Mutating a minibinder against an Azospirillum thioesterase

The target is a thioesterase from Azospirillum sp. TSA6c.

Target sequence: MKLSAQETMAELIRFPWEPELQDARDLTPFVARIEKLEDLCGIRIGGISAHLDSVTADGLHFVKMMAEVTGLAGLGQVLDASVTVQCVAYDAAGRIVGVADEMLWQSGFRGMHALSVNLFCQAKPERFVIFPRK

Starting binder: SEEAERLVEAFLRFALRVARRIREALRRGDEERARRLFRAFVERLEEKLKNPSFRRAAIRRLNRIQRGRYTPEEREDIAEVVKQALLQIFERR

Predicted starting complex, target first:
């Protein structure tokens, strides 16, 4: 097999750390939305997926989350203000173990935005909430 | 702390340079060079992680990498090289 200039860094440097394959790696069912905040911000967060990529021995959990943000504004699907989309991870005791966010700039939003989040959690996450705010 | 945050940002720029050099070595088929670059990066990160303030600041910054001036490709390269180095520094479960 030939290596190409388009081959990803992850594929090439994974050699000594092949990922574990586990049934519990799909975390999508544990991601909740706050629809009232989506309504207030004029967006919809859908197409949500999350998976556990890997875990270090000292308990750092790497979670990959994907989502699609679409606008609810009628004309031109523009935002009336910039919006922060935040993802919060919680452990079994309800303590926050990871927080990531992304800004959707009013000037740059064209009705759809694909989120790709690498969430580094300090302890095992049990559930997640993804929501926008102004 | 502000000092830890400054050190983390400088480290992220360094991580990007290393990731680019690894990618270039791989494009040329020089896997030995790519592995040497990665091992050196792992050692550098391990040294930095001796400082708990640096570790906390680095994780916080990586979770907010979208707020910087990196392109999407650069963000993924930084996240991946750091993630892989962390996995090497700490044994997997």
């Amino acid at each position: 097999m030939k290596l190409s200039a388009q081959e990803t860094m992850a594929e090439l440097i994974r050699f000594p750390w092949e990922p574990e394959l586990q049934d519990a790696r799909d975390l999508t069912p544990f991601v909740a939305r706050i629809e009232k905040l989506e309504d207030l911000c004029g967006i919809r967060i859908g197409g949500i997926s999350a998976h556990l990529d890997s875990v270090t021995a000292d308990g750092l959990h790497f979670v990959k989350m994907m989502a699609e943000v679409t606008g609810l504004a009628g004309l031109g699907q523009v935002l009336d203000a910039s919006v922060t989309v935040q993802c919060v991870a919680y452990d079994a005791a309800g303590r926050i173990v990871g927080v990531a966010d992304e800004m959707l700039w009013q000037s740059g939003f064209r009705g759809m935005h694909a989120l790709s989040v690498n969430l580094f959690c300090q302890a095992k996450p049990e559930r997640f909430v993804i929501f926008p705010r102004k | 702390s502000e000092e830890a945050e400054r050190l983390v940002e400088a480290f992220l720029r360094f991580a990007l340079r290393v990731a680019r050099r690894i990618r270039e070595a791989l494009r040329r088929g020089d896997e030995e060079r790519a592995r040497r670059l990665f091992r050196a990066f792992v050692e550098r990160l391990e040294e930095k992680l001796k400082n708990p303030s640096f570790r906390r600041a680095a994780i916080r910054r990586l979770n907010r990498i979208q707020r910087g001036r990196y392109t999407p490709e650069e963000r993924e390269d930084i996240a991946e090289v750091v993630k892989q180095a962390l996995l090497q520094i700490f044994e997997r479960r």

All structures and binding outcomes described here are computed predictions, not measurements.

The first mutant carries E91T, in the binder's C-terminal tail, where E91 only grazes the target's T56 and A57. It scores below the starting design and is set aside. T91 still brushes A57, but the binder shifts and its K83 stops packing against the target's D53. A threonine, branched close to the backbone, may restrict how the tail can lie.

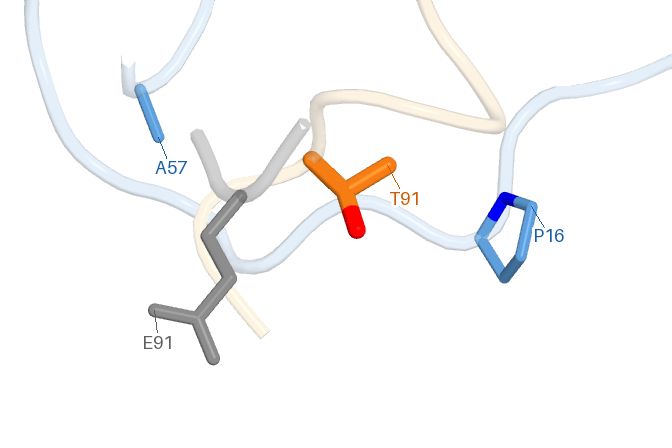
E91T near the target's P16 and A57, with the old side chain in gray, the new one in orange and target residues in blue. In every panel, a dashed line is a polar contact in that particular model; the description keeps to bonds found in a majority of the models.

Next comes I22Y/R27W/K83Y. In the binder's first helix, I22 packs against the target's M9 and R27 lightly touches A5, while K83 in the fourth helix lies against D53 and F62 and forms a salt bridge with D53. This mutant falls far below the starting design, and no reliable binding pose is predicted. Losing the charge pair could be responsible, but so could crowding from any of the bulky aromatic rings.

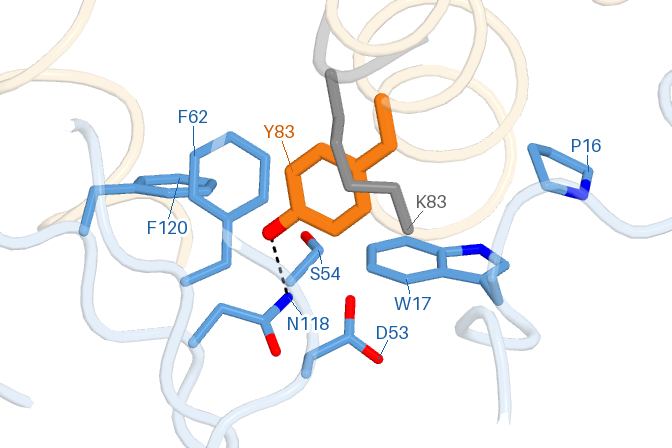
K83Y with the target's D53, S54, F62 and F120.

N63I/E76T/L87N changes both the third and fourth helices. The binder's N63 rests on the target's V99, A100 and F120 and hydrogen bonds to the F120 backbone. E76 pairs with the target's K64 and hydrogen bonds to N118, and L87 packs on S54, T56 and F62. The result scores far below the start, again without a dependable pose. Isoleucine cannot make a side-chain hydrogen bond, threonine has no charge, and asparagine is a polar substitute for a packing leucine, so any of them may contribute.

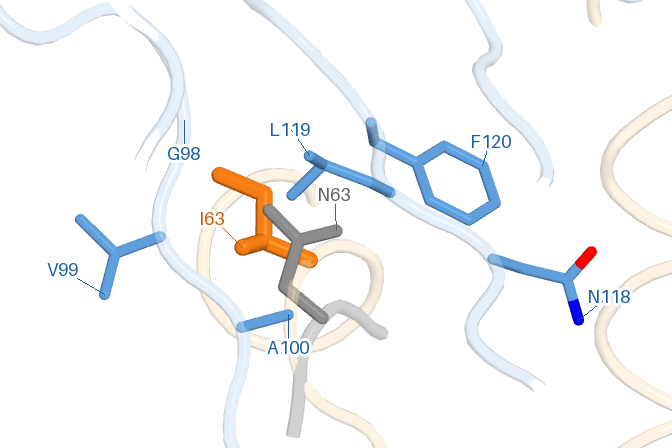
N63I, laid onto the earlier design's pose, with the target's V99, A100 and F120.

V81A/Q84Y/Q88M lies in the binder's fourth helix, where Q84 packs on the target's I13 and the other two residues make no lasting contact. It scores about level with the starting design, which is kept. Y84 now packs on the target's F15 and M88 skims W17. As the pose moves, binder R67 gains packing on D101 and binder I59 loses it on L60, so gains and losses may simply cancel.

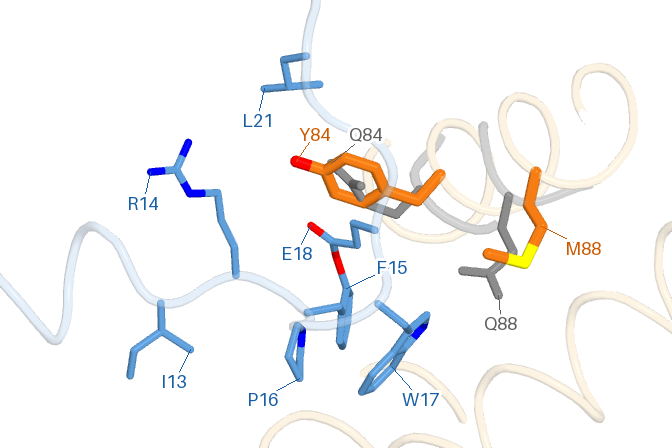
Q84Y and Q88M beside the target's I13, F15 and W17.

I22E/E76V/R93H replaces the binder's contact with M9, its polar links to K64 and N118, and a terminal arginine that barely reaches the target's A57 and D58. The mutant scores below the start. None of the new residues holds a steady contact, although binder N63 picks up the target's L119 in the shifted pose. The lost salt bridge and the lost hydrophobic contact are both plausible causes.

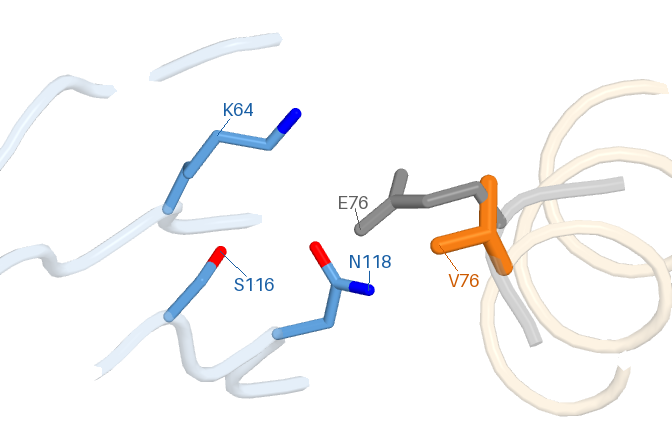
E76V with the target's K64, S116 and N118.

R67H alters the loop after the binder's third helix, where R67 forms a salt bridge with the target's D101. The score is essentially unchanged, and the mutation is not kept. In a shifted pose, H67 packs on D101 and hydrogen bonds to it, which suggests that a polar partner can stand in for a full positive charge here.

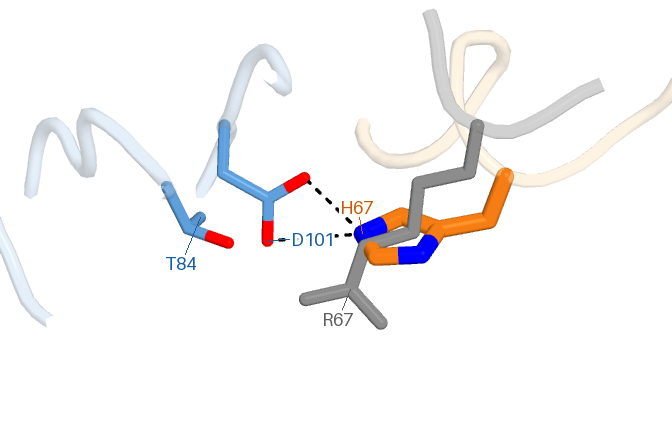
R67H near the target's T84 and D101.

In R64Y/Q66R/R93S, the binder's R64 starts out salt-bridged to the target's D101, Q66 packs on E102 and hydrogen bonds to the S116 backbone, and R93 grazes A57 and D58. This combination scores far below the starting design and yields no trustworthy pose. Changing two neighbors at the acidic D101 and E102 patch may be too disruptive, though the individual effects cannot be separated.

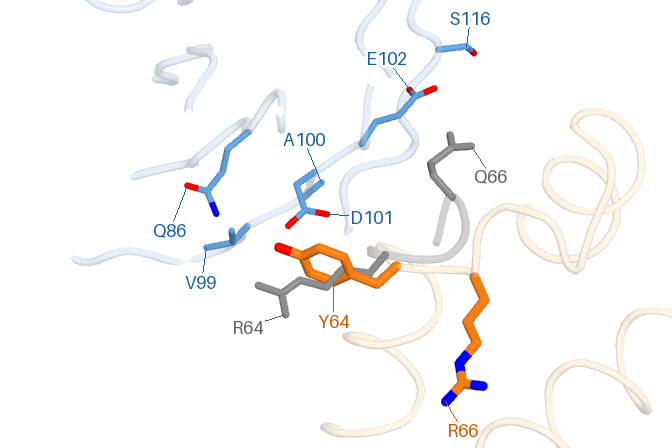
Q66R and R64Y, laid onto the earlier design's pose, with the target's D101, E102 and S116.

R93E reverses the charge of that lightly touching terminal residue and changes nothing else. It scores on a par with the start, so the arginine stays. E93 packs on the target's V55 and A57 and makes a backbone-to-backbone hydrogen bond with V55, while binder E76 gains a bond to S116. Against that, binder I59 leaves L60 and binder R64 loses its salt bridge with D101. The charge at position 93 seems to matter little overall.

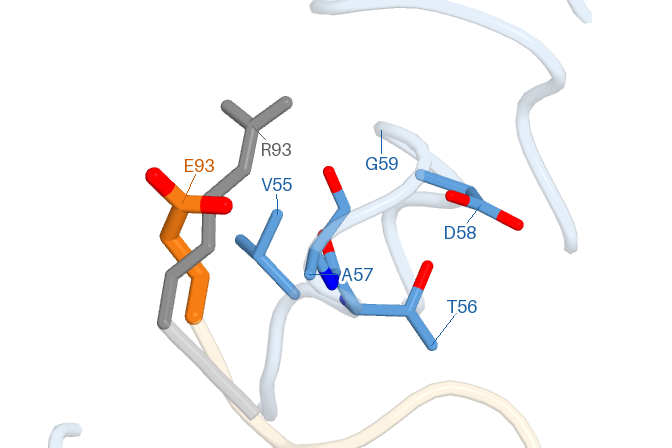
R93E beside the target's V55, A57 and D58.

L86F enlarges a residue in the binder's fourth helix that packs on the target's F62. The mutant scores above the starting design and becomes the best design so far. F86 keeps the F62 contact and also reaches the target's L60, and binder Q66 gains a hydrogen bond to E102. The larger ring probably covers this hydrophobic patch on the target's sheet more completely than leucine does.

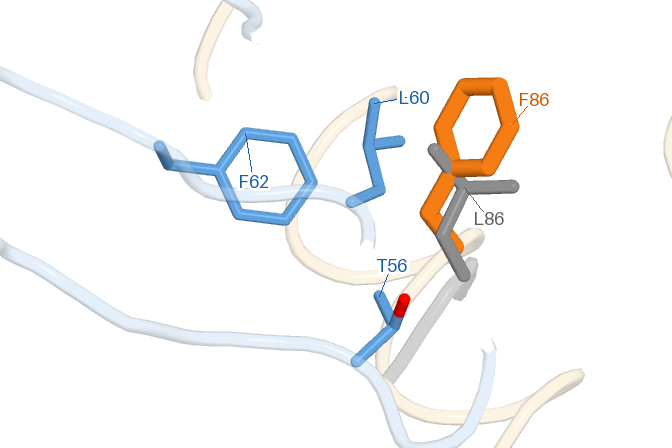
L86F with the target's T56, L60 and F62.

On that background, R92E changes a tail residue that packs against the target's W17. It scores above the L86F design and is carried forward. E92 leaves W17 and makes only glancing contacts with the target's E20, Q22, S54 and V55. These contacts do not explain the gain.

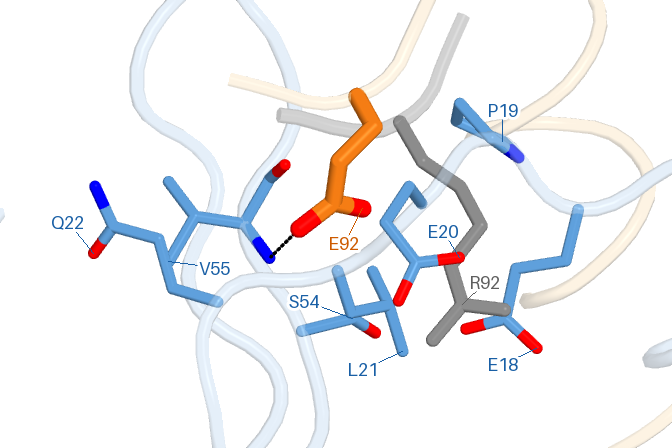
R92E near the target's E20, Q22, S54 and V55.

L62V/E80V/L87V puts valine at three packing positions. The binder's L62 lies on the target's F120, E80 on M9, and L87 on S54, T56 and F62. The mutant lands below the best design so far. The pose shifts, V62 still meets F120, V80 has no steady partner, and V87 retains only F62. Valine is probably too short to span the same surface, and it is also less favorable in helices.

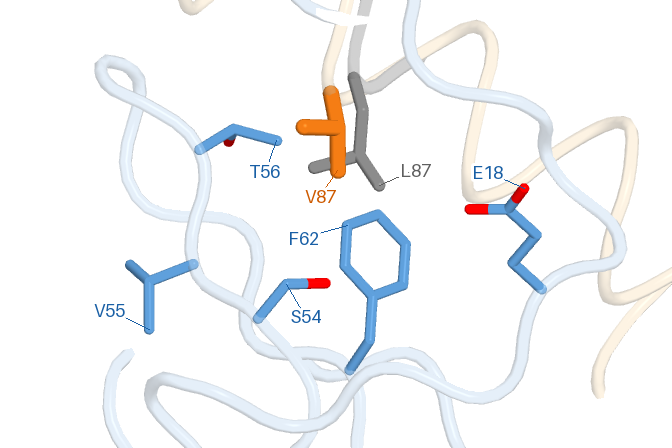
L87V with the target's S54, T56 and F62.

F90E, at the end of the binder's fourth helix, replaces a ring that packs on the target's T56 and D58. Its score is below that of the best design so far. E90 touches the same residues but brings a negative charge close to D58. The binder shifts, its Q66 gains a bond to the S116 backbone, and its E91 and R93 lose backbone hydrogen bonds with the target's A57 and V55. In this background, repulsion may be dislodging the tail.

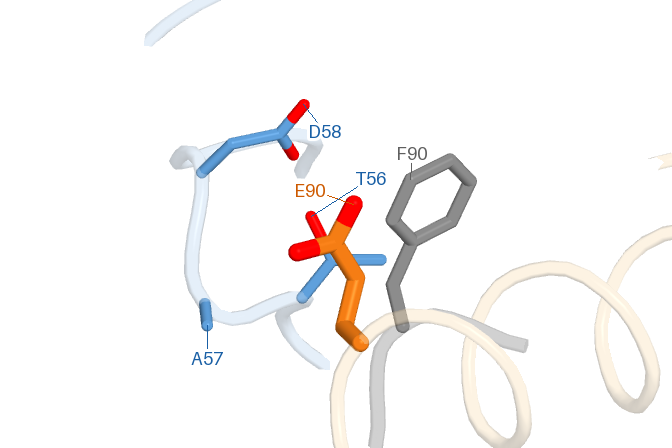
F90E beside the target's T56, A57 and D58.

Q66R now appears alone, replacing a binder glutamine that packs on the target's D101 and E102. It scores below the best design so far. R66 does form a salt bridge with E102, packs on E102 and V117, and hydrogen bonds to the S116 backbone. However, the pose moves and binder N63 loses its packing on V99. The long side chain may gain its charge pair at the expense of the neighboring fit.

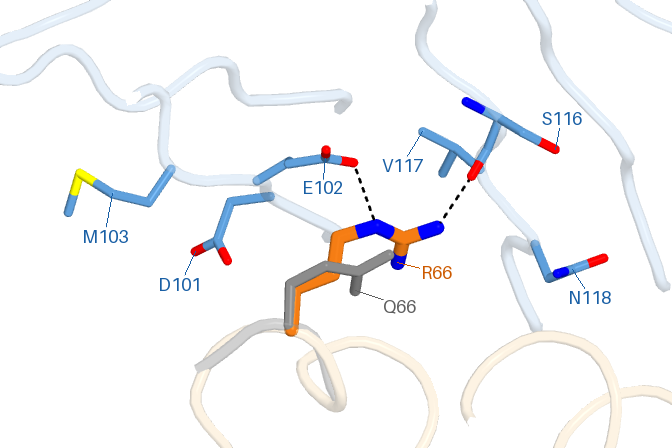
Q66R with the target's D101, E102, S116 and V117.

R23Q/E91G/E92R changes one residue in the binder's first helix and two in its tail. R23 barely meets the target's A5, E91 bonds backbone to backbone with A57, and E92 brushes E20, Q22, S54 and V55. The mutant scores above the best design so far and takes its place. Q23 has no steady contact, G91 keeps the A57 bond, and R92 grazes S54, V55 and A57. In the shifted pose, binder R93 gains a hydrogen bond to the A57 backbone, while binder F90 comes off T56. Glycine's flexibility may help the tail settle, but no mutant isolates it. Since arginine returns at position 92, glutamate there is evidently not essential.

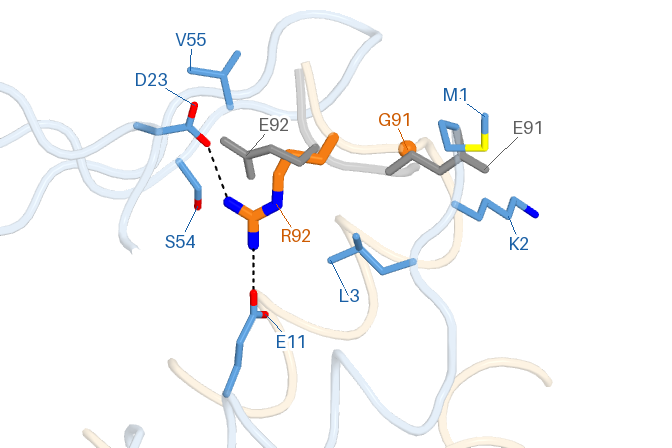
E92R and E91G near the target's K2, D23, S54 and V55.

R35E/F86L/G91R involves a second-helix residue with no steady target contact, the binder ring that covers L60 and F62, and the glycine bonded to A57. This mutant scores far below the best design so far. E35 stays out of contact, L86 touches only F62, and R91 barely reaches A57. The pose shifts, and although binder F90 regains T56, binder R93 loses its hold on V55 and A57. The drop agrees with the earlier benefit of F86, and the loosened tail probably adds to it.

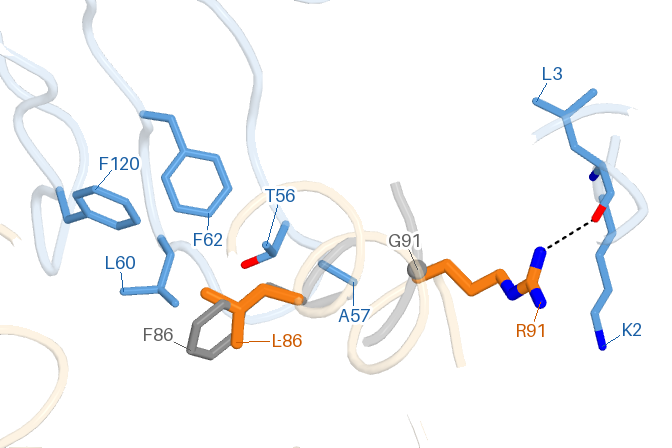
F86L and G91R with the target's A57, L60 and F62.

Q66S/F90E/R93A acts at both ends of the interface. The binder's Q66 packs on the target's D101 and E102, F90 packs on D58, and R93 packs on V55 and hydrogen bonds to the backbones of V55 and A57. The mutant scores above the best design so far, and all three mutations are kept. S66 hydrogen bonds to D101 and to the backbones of D101 and M103, while still touching E102. E90 packs on T56 and D58 and hydrogen bonds to T56, and A93 keeps the packing and backbone bond with V55. E90 remains close to the like-charged D58, whose salt bridge with binder R55 is lost. Because F90E alone lowered the score earlier, either the other mutations outweigh it or the tail with G91 accommodates it better. The small serine is a plausible source of the gain, though it is not tested alone.

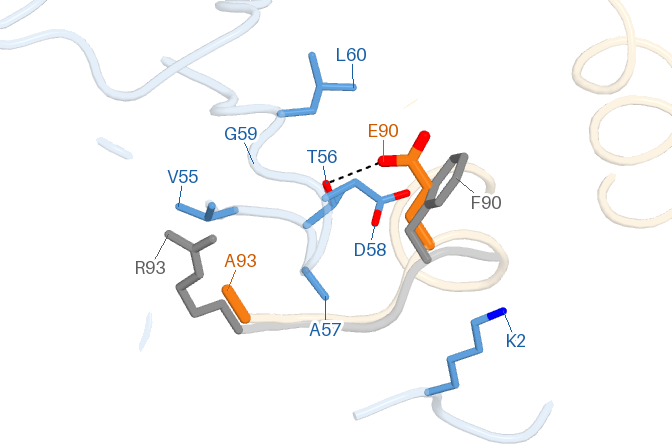
R93A and F90E beside the target's V55, T56, A57 and D58.

R61A/Q88E/R92P changes two helical binder residues without steady target contacts, along with the tail arginine that skims the target's V55, T56 and A57. It scores far below the best design so far. None of the new residues engages the target, the pose shifts, and binder E76 loses its hydrogen bond to S116. Proline may distort the tail's backbone, but the direct contacts explain little of so large a drop.

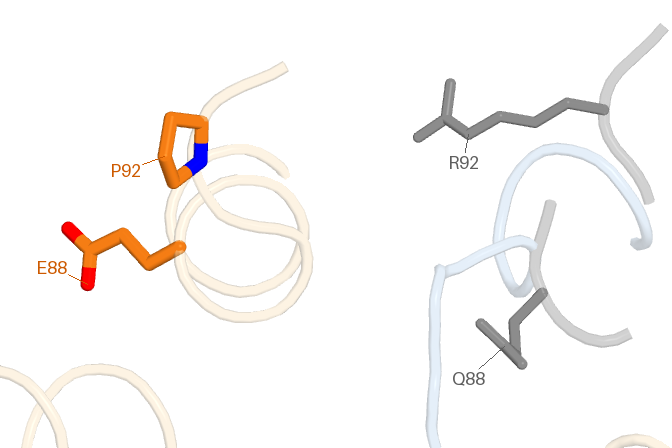
R92P and Q88E, with the old binder laid onto the new pose and no target residue close enough to draw.

The best design overall is the one produced by Q66S/F90E/R93A. It differs from the start by R23Q/Q66S/L86F/F90E/E91G/R93A, scores far above it, and has a confidently predicted interface.

Final binder: SEEAERLVEAFLRFALRVARRIQEALRRGDEERARRLFRAFVERLEEKLKNPSFRRAAIRRLNRISRGRYTPEEREDIAEVVKQAFLQIEGRA

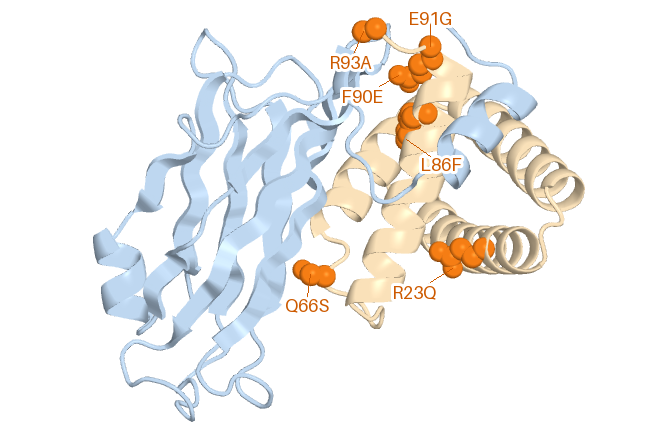
The final complex, with the target in pale blue, the binder in pale orange and side chains that differ from the start as orange spheres.

The predictions favor a binder that covers the target's sheet around L60, F62 and F120 with sizable hydrophobic side chains: I59, L62, F86 and L87. Phenylalanine at position 86 has the clearest support, since it helps as a single mutation. Around this patch, the favored designs keep binder K83 paired with the target's D53, E76 with K64, S116 and N118, and N63 bonded to the backbone of F120. Mutants that replace these polar residues all score lower, though each carries other mutations too.

At the target's D101 and E102, the predictions favor a small hydrogen-bonding residue such as serine at binder position 66, with arginine or histidine at 67. Along V55 to A57, they favor a tail that bonds through its backbone, as G91 and A93 do, while side-chain charge at 92 and 93 appears secondary. They disfavor arginine at 66 and threonine at 91 and, on the evidence of combined mutants, shorter side chains at 87, arginine at 91 and proline at 92. A negative charge at position 90, next to the target's D58, calls for caution, as it appears in a higher-scoring design only alongside other changes.